# Editing a minibinder against bacterial arsenate reductase

How does a small protein grip a surface that offers so little grease? This site on bacterial arsenate reductase is lined with lysines, an arginine, an aspartate, several hydroxyl groups and exposed loop backbone. Water already suits all of them, so a binder has to repay each polar group it covers with a well-placed partner.

The target's sequence: MLTVYGISNCDTIKKTLNWLKSNQMEFLFHDYKKQGVSRETIENWLSQTDWTTLVNKAGTTFKALSDEQKAAIVDSQSALELMLEKPSLIKRPVIENSGKIVKIGWKPEGL

The starting design, a helical minibinder of 83 residues: GPDIREFKNLDDLHAYIDDTFNEEPFYKGFDRLVDMVKKGASLEELEKEAEDYLRKAYPDEEFESKLRDLMFVILVYRRLRSQ

The predicted pose of the binder on its target:
């Protein structure tokens, strides 16, 4: 079972979900701004990938952090706390198949 | 879309931009205009640069909507910075 984590009003997420539907793929969608994202969910991701892969450094939320805030993000634990505080920093989509990450981000060629 | 006055601080604006657009060309456009605001650019200068940039960065079909979106977020930025 695929689970797609993202934000429903995000242009990239709309493209992702439309692609999955048009390919008749079954999935669950989790809007982590509306429903929240648990510490346990982010911990599961961090057990499978580096925190630098999950944090959206290209976005305005990250770029607006102070130099001190940026310097404080040095490992998975500090990145976890930041992502819980500012979910807009989390790259999207995060796509799991039965708890295992199969994709972070979206490319035109699909999965 | 939201009213320019509904944003209380830059954190709200940054979350809105990131949540809604999530696109490298849009982020780069915003960064260019932020640099210009910091240097005291006029509204006219901001709009001209946004037009020039977006014609290169997006297909013609998206130009008008991206121009509206980019000008909206930069005007919110400028207002919040001046508080």
């Amino acid at each position: 079972m695929l689970t797609v984590y993202g934000i429903s009003n995000c242009d990239t997420i709309k493209k992702t979900l439309n692609w999955l539907k048009s390919n008749q793929m079954e999935f669950l969608f989790h809007d982590y701004k509306k429903q929240g994202v648990s510490r346990e969910t982010i911990e599961n991701w961090l057990s499978q990938t580096d925190w630098t892969t999950l944090v959206n450094k290209a976005g305005t939320t990250f770029k607006a952090l102070s130099d001190e805030q940026k310097a404080a993000i040095v490992d998975s634990q500090s990145a976890l706390e930041l992502m819980l505080e500012k979910p807009s920093l989390i790259k999207r989509p995060v796509i799991e198949n039965s708890g295992k990450i199969v994709k972070i981000g979206w490319k035109p060629e699909g999965l | 879309g939201p009213d320019i006055r509904e944003f209380k601080n830059l954190d709200d604006l940054h979350a809105y931009i990131d949540d809604t657009f999530n696109e490298e060309p849009f982020y780069k456009g915003f960064d260019r205009l932020v640099d210009m605001v910091k240097k005291g650019a006029s509204l006219e200068e901001l709009e001209k640069e946004a037009e020039d940039y977006l014609r290169k960065a997006y297909p013609d079909e998206e130009f008008e909507s991206k121009l509206r979106d980019l000008m909206f977020v930069i005007l919110v930025y400028r207002r919040l910075r001046s508080q």

Each mutant was made from the best design so far, called the template, and compared with it. All structures and binding outcomes here were predicted by computer, and none was measured.

## N22D

The binder's Asn22, in the loop after helix 1, lay against the target's Cys10 and Arg92 and formed a hydrogen bond with the arginine. With aspartate in its place, predicted binding was improved, and this mutant became the template.

Asp22 made a salt bridge with target Arg92 and a hydrogen bond with target Asn56. Aspartate is nearly the same shape as asparagine, so the gain probably came from placing a negative charge beside the arginine.

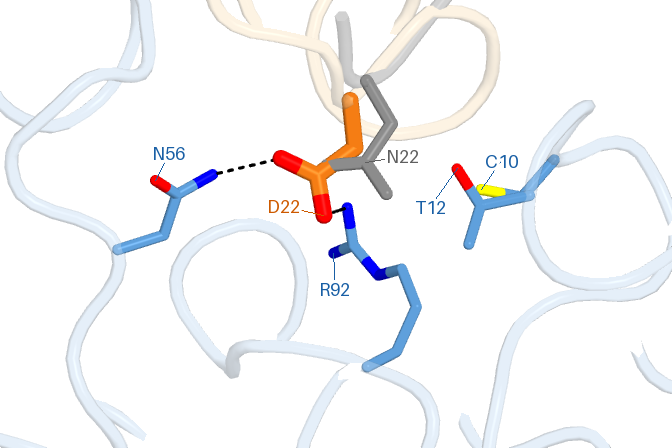
N22D with the target's Cys10, Thr12, Asn56 and Arg92, showing the old side chain in gray, the new one in orange and target residues in blue. These views use one predicted model apiece and draw its polar contacts as dashes; the text counts only contacts that most of the models share.

## F30Y

Phe30, on the binder's helix 2, rested against the target's Thr60. The tyrosine mutant was a poorer predicted binder.

The new ring still touched Thr60, so the contacts did not explain the loss. Perhaps the added hydroxyl was partly buried without a partner.

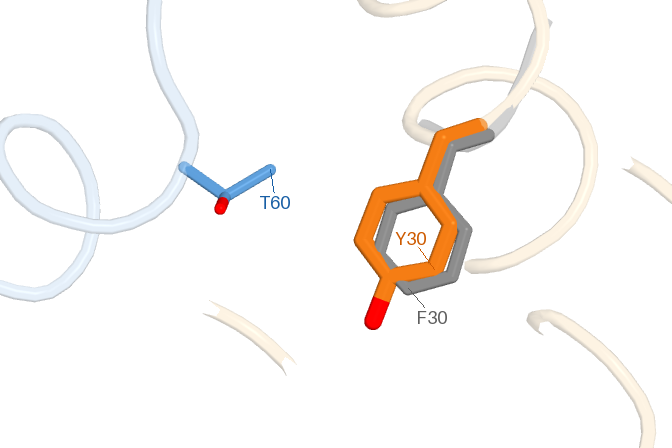
F30Y beside the target's Thr60.

## A15R+E23D

Binder Ala15, on helix 1, grazed the target's Thr61 and Ser88. In the binder's loop, Glu23 formed a salt bridge with target Lys15 while lying near the like-charged target Asp11. When they became arginine and aspartate, computed binding went down sharply.

The mutant could not be placed reliably on the target. Arginine may have crowded a tight spot, or the shorter acid may have fallen short of the lysine, but the two effects could not be separated.

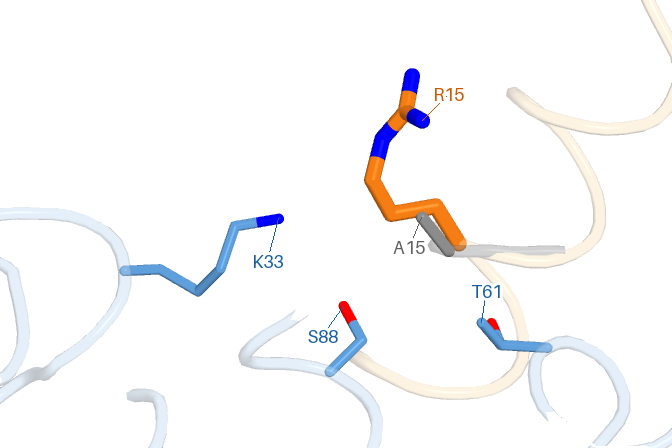
A15R with the target's Lys33, Thr61 and Ser88.

## E51R

This edit reversed the charge of Glu51, on the binder's helix 3, which had no lasting contact with the target. Predicted binding was essentially unchanged, and the template was kept.

The arginine found no target partner either, which probably explains why its charge mattered so little.

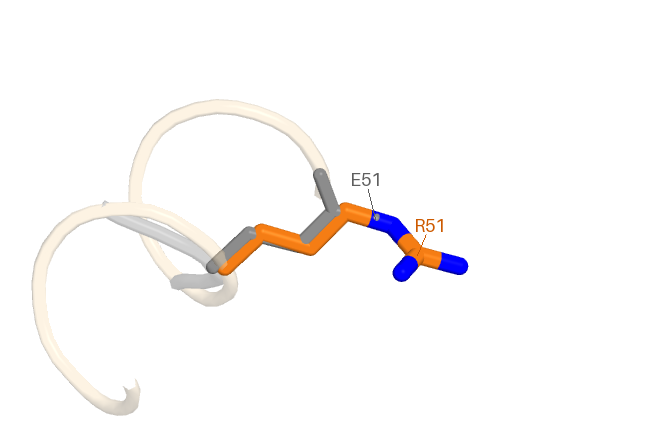
E51R, with no target residue near enough to draw.

## D19M

Near the end of helix 1, binder Asp19 touched the target's Ile7, formed a salt bridge with its Lys33 and hydrogen-bonded to its Ser88. Predicted affinity decreased with methionine there.

Met19 lay against target Ile7, Pro87 and Ser88, but the polar bonds were gone. The added nonpolar contact apparently did not make up for them.

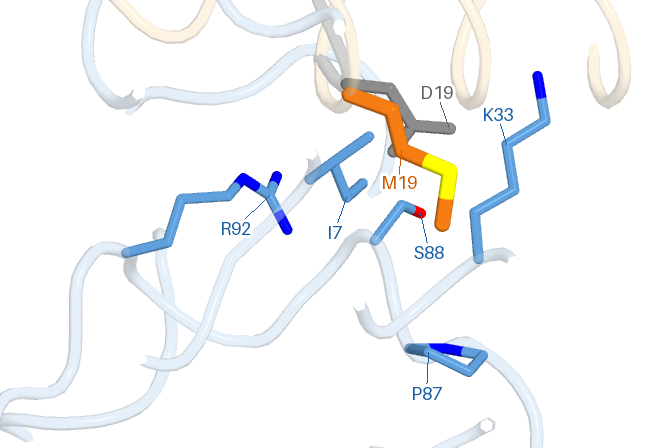
D19M among the target's Ile7, Lys33, Pro87, Ser88 and Arg92.

## I17S

Ile17, also on the binder's helix 1, leaned on the target's Thr60. Shrinking it to serine was predicted to diminish binding.

Serine only brushed the threonine. Nearby, binder Asp22 traded its hydrogen bond to target Asn56 for one to Thr12 and came against Cys10. Threonine carries a methyl group as well as a hydroxyl, and isoleucine probably gave it nonpolar cover that a small polar residue could not.

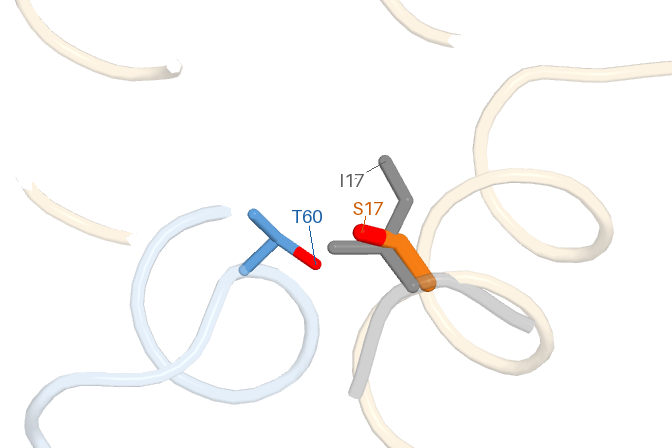
I17S next to the target's Thr60.

## D19A

Here alanine replaced binder Asp19, the partner of the target's Ile7, Lys33 and Ser88. Predicted binding was greatly reduced.

No dependable pose emerged. Like methionine, alanine cannot make the acid's side-chain bonds, and it also lacks the bulk to offer packing in exchange, which may be why it fared worse.

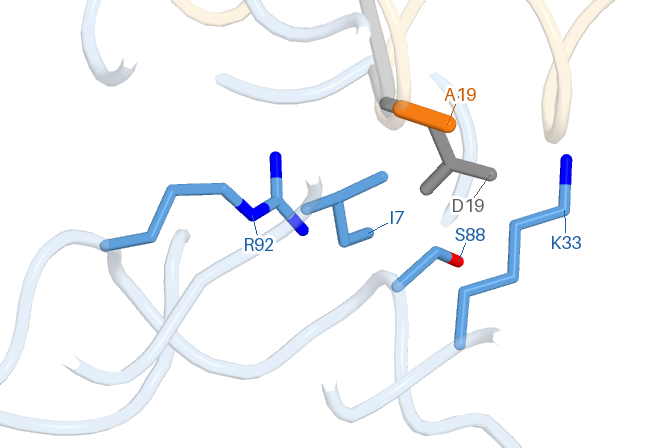
D19A with the target's Ile7, Lys33, Ser88 and Arg92.

## T20Y+Y27S

Binder Thr20, closing helix 1, shared a backbone-to-backbone hydrogen bond with target Asp11. On helix 2, binder Tyr27 hydrogen-bonded to the target's Asn56 and lay across its Ala58, Gly59 and Thr60. The double mutant was a far poorer predicted binder.

Its position on the target was uncertain. Serine would give up the broad ring that covered the target's loop, while tyrosine at position 20 might clash. Either edit could have been responsible.

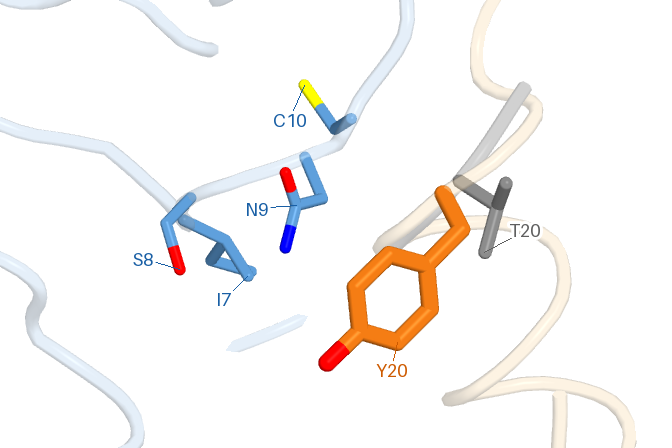
T20Y alongside the target's Ile7, Ser8, Asn9 and Cys10.

## H14Q

His14, on the binder's helix 1, touched the target's Thr60 and Ala64, and its backbone hydrogen-bonded to Thr60. With glutamine, computed binding went down.

Gln14 kept the interactions with Thr60 but lost Ala64, while binder Asp19 settled against target Lys33. The ring's contact with Ala64 may have been useful in this particular template.

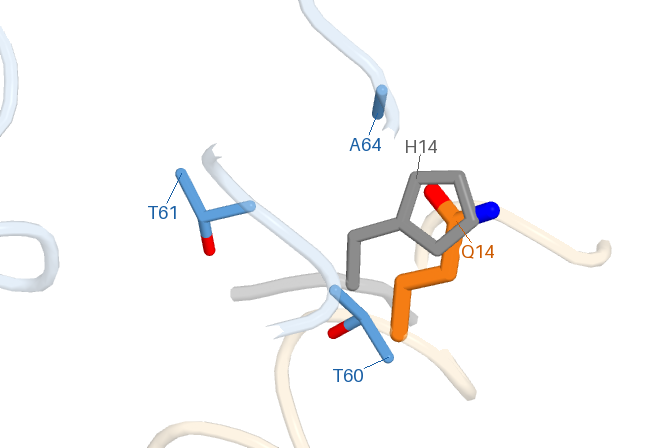
H14Q near the target's Thr60, Thr61 and Ala64.

## D22E+K66H

The binder's loop residue Asp22 paired with target Arg92 and hydrogen-bonded to target Asn56. Its Lys66, on helix 4, formed a salt bridge with target Asp11. Lengthening the acid and turning the lysine into histidine reduced predicted binding.

Glu22 kept the salt bridge and bonded to the backbone of Arg92, but let go of Asn56. His66, shorter and mostly neutral, had no stable target contact. Losing the partner for Asp11 was a plausible cost, though neither edit was tested alone.

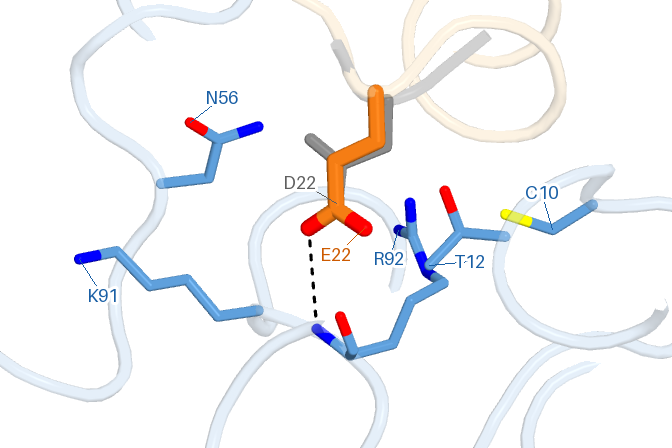
D22E with the target's Cys10, Thr12, Asn56, Lys91 and Arg92.

## A15S+I17N

Both edits made the binder's helix 1 more polar, at Ala15, which skimmed target Thr61 and Ser88, and at Ile17, which met target Thr60. Predicted affinity decreased.

The modelled complex was too uncertain to read contacts from. The result fitted the idea from I17S that position 17 prefers a nonpolar side chain, but Ser15 may have contributed.

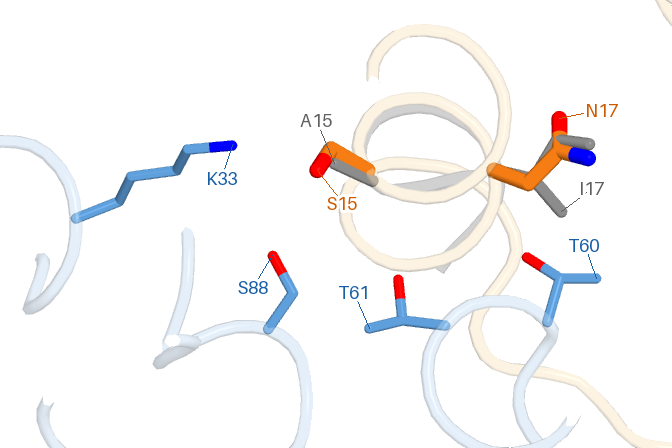
A15S+I17N with the target's Lys33, Thr60, Thr61 and Ser88.

## E64L+F72A

Glu64 and Phe72 both sat on the binder's helix 4, and neither engaged the target consistently. Changing them to leucine and alanine was predicted to boost binding, and both edits joined N22D in the template.

The new residues also stayed off the target, so direct contacts offered no explanation. The pair may have altered how helix 4 sat against the rest of the binder.

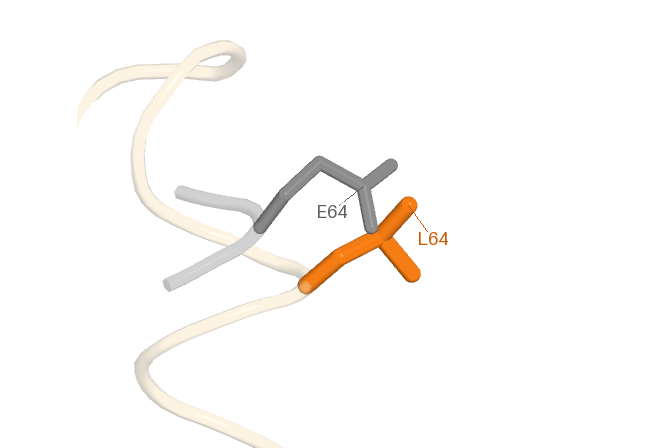
E64L, with no target residue within drawing distance.

## H14A

In the updated template, binder His14 still touched the target's Thr60 and Ala64. Trimming it to alanine gave a poorer predicted binder.

Ala14 retained the backbone hydrogen bond and the contact with Thr60 but, like glutamine, missed Ala64. Binder Asp69 also ended up near target Asp11. Lost packing or repulsion between those acids could have been the cost in this setting.

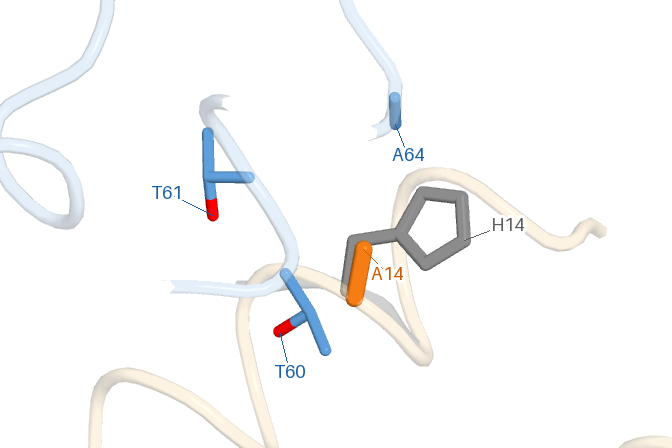
H14A with the target's Thr60, Thr61 and Ala64.

## F21L+P25D

The binder's loop residue Phe21 made only glancing contact with target Asp11, and its Pro25, on helix 2, had no regular target partner. With leucine and aspartate in these places, computed binding went up, and the pair was carried forward.

Neither new residue added a contact, but their neighbors did. Binder Asp19 gained a backbone-to-backbone hydrogen bond with target Cys10 and pressed against target Lys33. Binder Asp22 also met Cys10, while giving up its bond to target Asn56. One or both edits probably let the loop settle more closely around the cysteine.

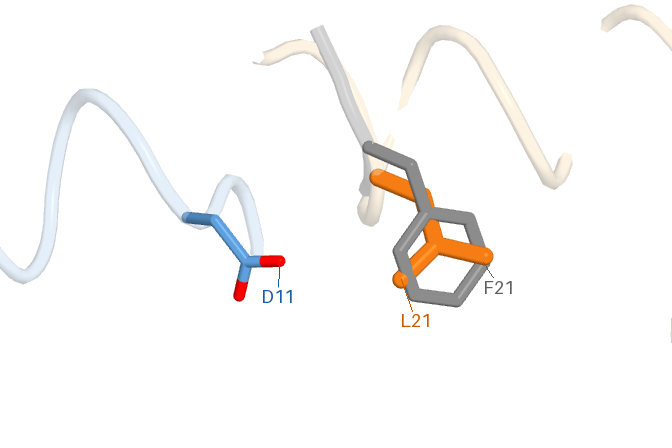
F21L beside the target's Asp11.

## L21H

The binder's newly installed Leu21, which scarcely reached target Asp11, was changed to histidine. Predicted affinity decreased steeply.

His21 touched Asp11 just as lightly. However, binder Asp19 lost its recent gains with target Cys10 and Lys33, and binder Asp18 no longer nestled against target Thr61. Binder Asp22 moved back toward target Asn56 and Arg92. Position 21 seemed to act through loop shape, which a polar ring may have supported less well than leucine or phenylalanine.

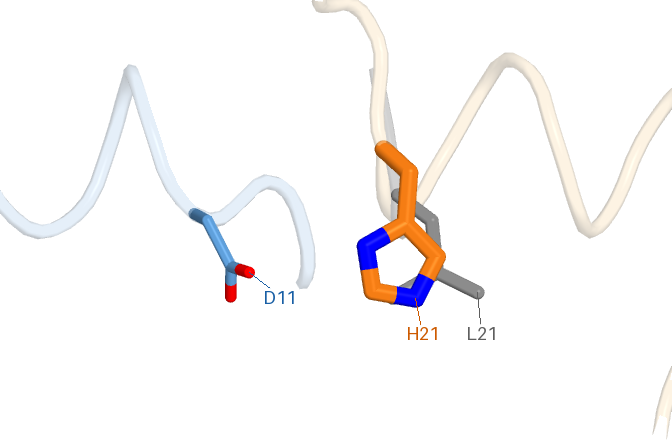
L21H beside the target's Asp11.

## H14A with F21L+P25D in place

Binder His14, still against the target's Thr60 and Ala64, was again replaced by alanine. Predicted binding was improved this time, and the edit entered the template.

Ala14 behaved as before, keeping Thr60 and losing Ala64. The differences lay elsewhere: the backbone of binder Asp18 switched its hydrogen bond from target Arg92 to Thr60. With the loop altered, a smaller side chain may have let helix 1 seat itself better. An edit rejected in one template can thus deserve another test in the next.

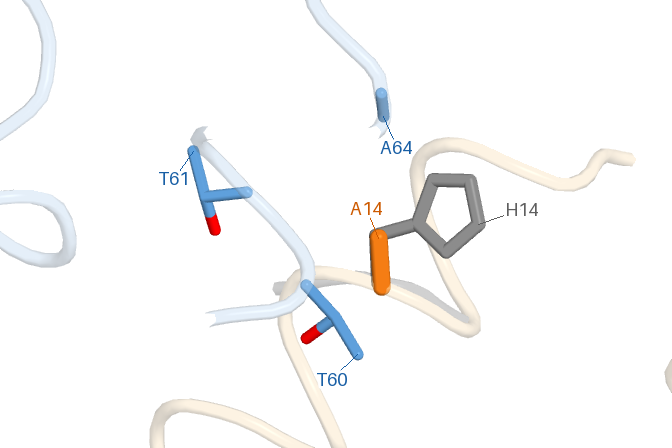
H14A near the target's Thr60, Thr61 and Ala64.

## E23F

In the binder's loop, Glu23 lay against both Asp11 and Lys15 of the target, sharing a charge with the first and forming a salt bridge with the second. Phenylalanine was predicted to diminish binding severely.

The ring hardly met Asp11, and the salt bridge vanished. So did the hydrogen bonds from binder Thr20 and Asp22 to the Asp11 backbone, and from the backbone of binder Asp18 to target Thr60. Pairing with Lys15 probably steadied the whole loop, outweighing any repulsion from the nearby acid.

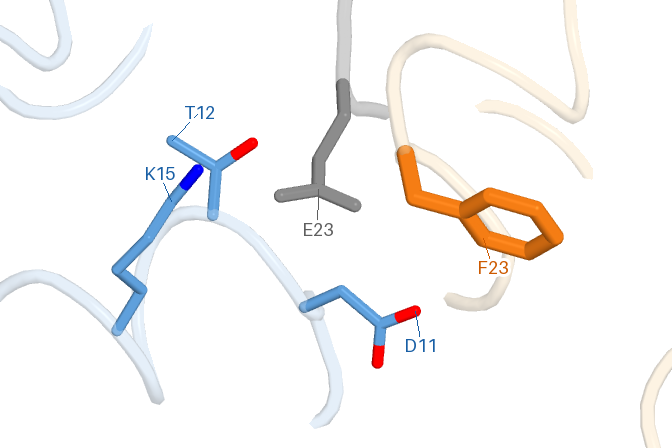
E23F with the target's Asp11, Thr12 and Lys15.

## D31I+E62M

Binder Asp31, on helix 2, formed a salt bridge with target Lys63, and binder Glu62, on helix 4, did the same with target Lys15. Once both were made nonpolar, computed binding went down a long way.

No trustworthy arrangement of the complex was found. Stripping two lysines of acidic partners was the likely cause, though each edit's share remained unknown.

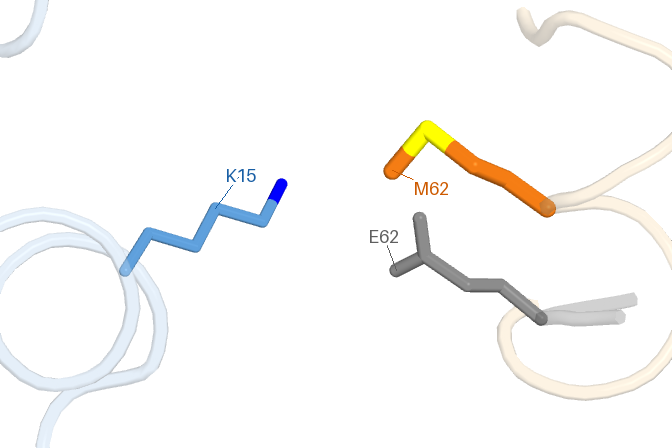
E62M next to the target's Lys15.

## L21P

Proline replaced the binder's Leu21, whose only contact was a faint one with target Asp11. The mutant was a much poorer predicted binder.

The binder shifted on the target, leaving Pro21 just within reach of target Asn56 and Ala58. Binder Ala14 and Asp18 lost hydrogen bonds to target Thr60. Instead, the backbone of binder Gly1 bonded to target Asp11 and Lys14, and that of binder Asp3 to target Asn9. Proline restricts the backbone and lacks an amide hydrogen, so it probably could not adopt the loop's previous shape.

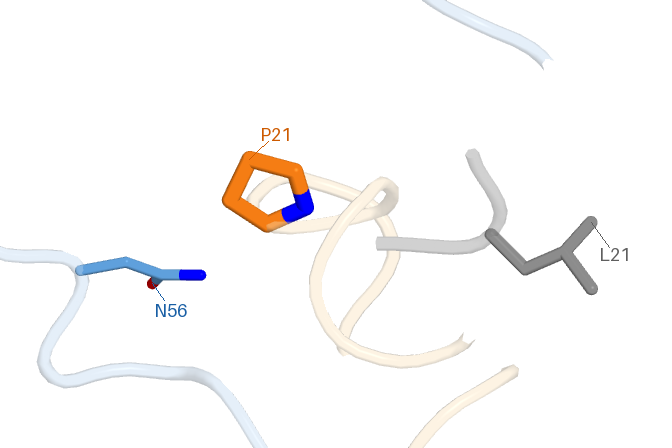
L21P near the target's Asn56, with the old binder laid onto the new pose.

## The final design: H14A+F21L+N22D+P25D+E64L+F72A

The best design overall: GPDIREFKNLDDLAAYIDDTLDEEDFYKGFDRLVDMVKKGASLEELEKEAEDYLRKAYPDEEFLSKLRDLMAVILVYRRLRSQ

It was a far better predicted binder than the starting design, and its interface was modelled with confidence. Of its six edited positions, only 14 and 22 made substantial contact with the target.

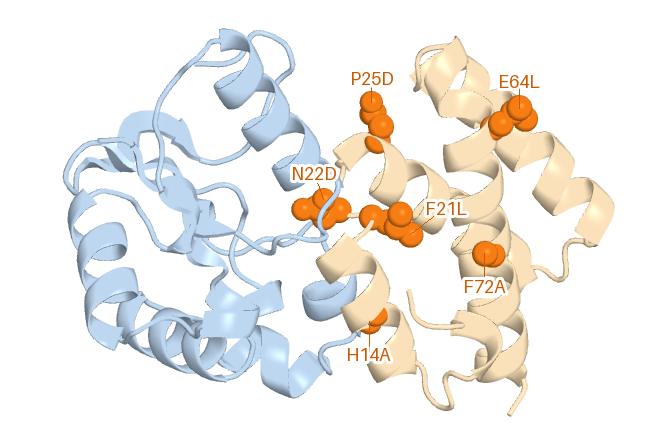
The whole final complex, with the target in pale blue, the binder in pale orange and side chains that differ from the start as orange spheres.

## What this target wants from a binder

The predictions favored a cluster of acids where the binder's helix 1 ran into its loop. Binder Asp19 paired with target Lys33, Asp22 with target Arg92 and Glu23 with target Lys15, while Asp22 also bonded to the backbone of the target's Asp11 and Thr12. Binder Asp18, never edited, hydrogen-bonded to the target's Thr60 and Thr61. Further out, the binder's Asp31, Glu62 and Lys66 met opposite charges, though each was tested only in a double mutant.

Around the target's Thr60, the favored designs supplied nonpolar cover from binder Ile17 and Phe30, with Tyr27 lying over the adjoining target loop. Leucine suited binder position 21, apparently by supporting the loop's shape, and alanine was preferred at position 14 only once F21L+P25D was present.

The predictions argued against trading paired acids for greasy side chains, adding polarity at binder positions 17 or 30, and putting histidine or proline at position 21. They favored matched charges, a snug nonpolar rim around the target's Thr60, and a loop that held its acids in place.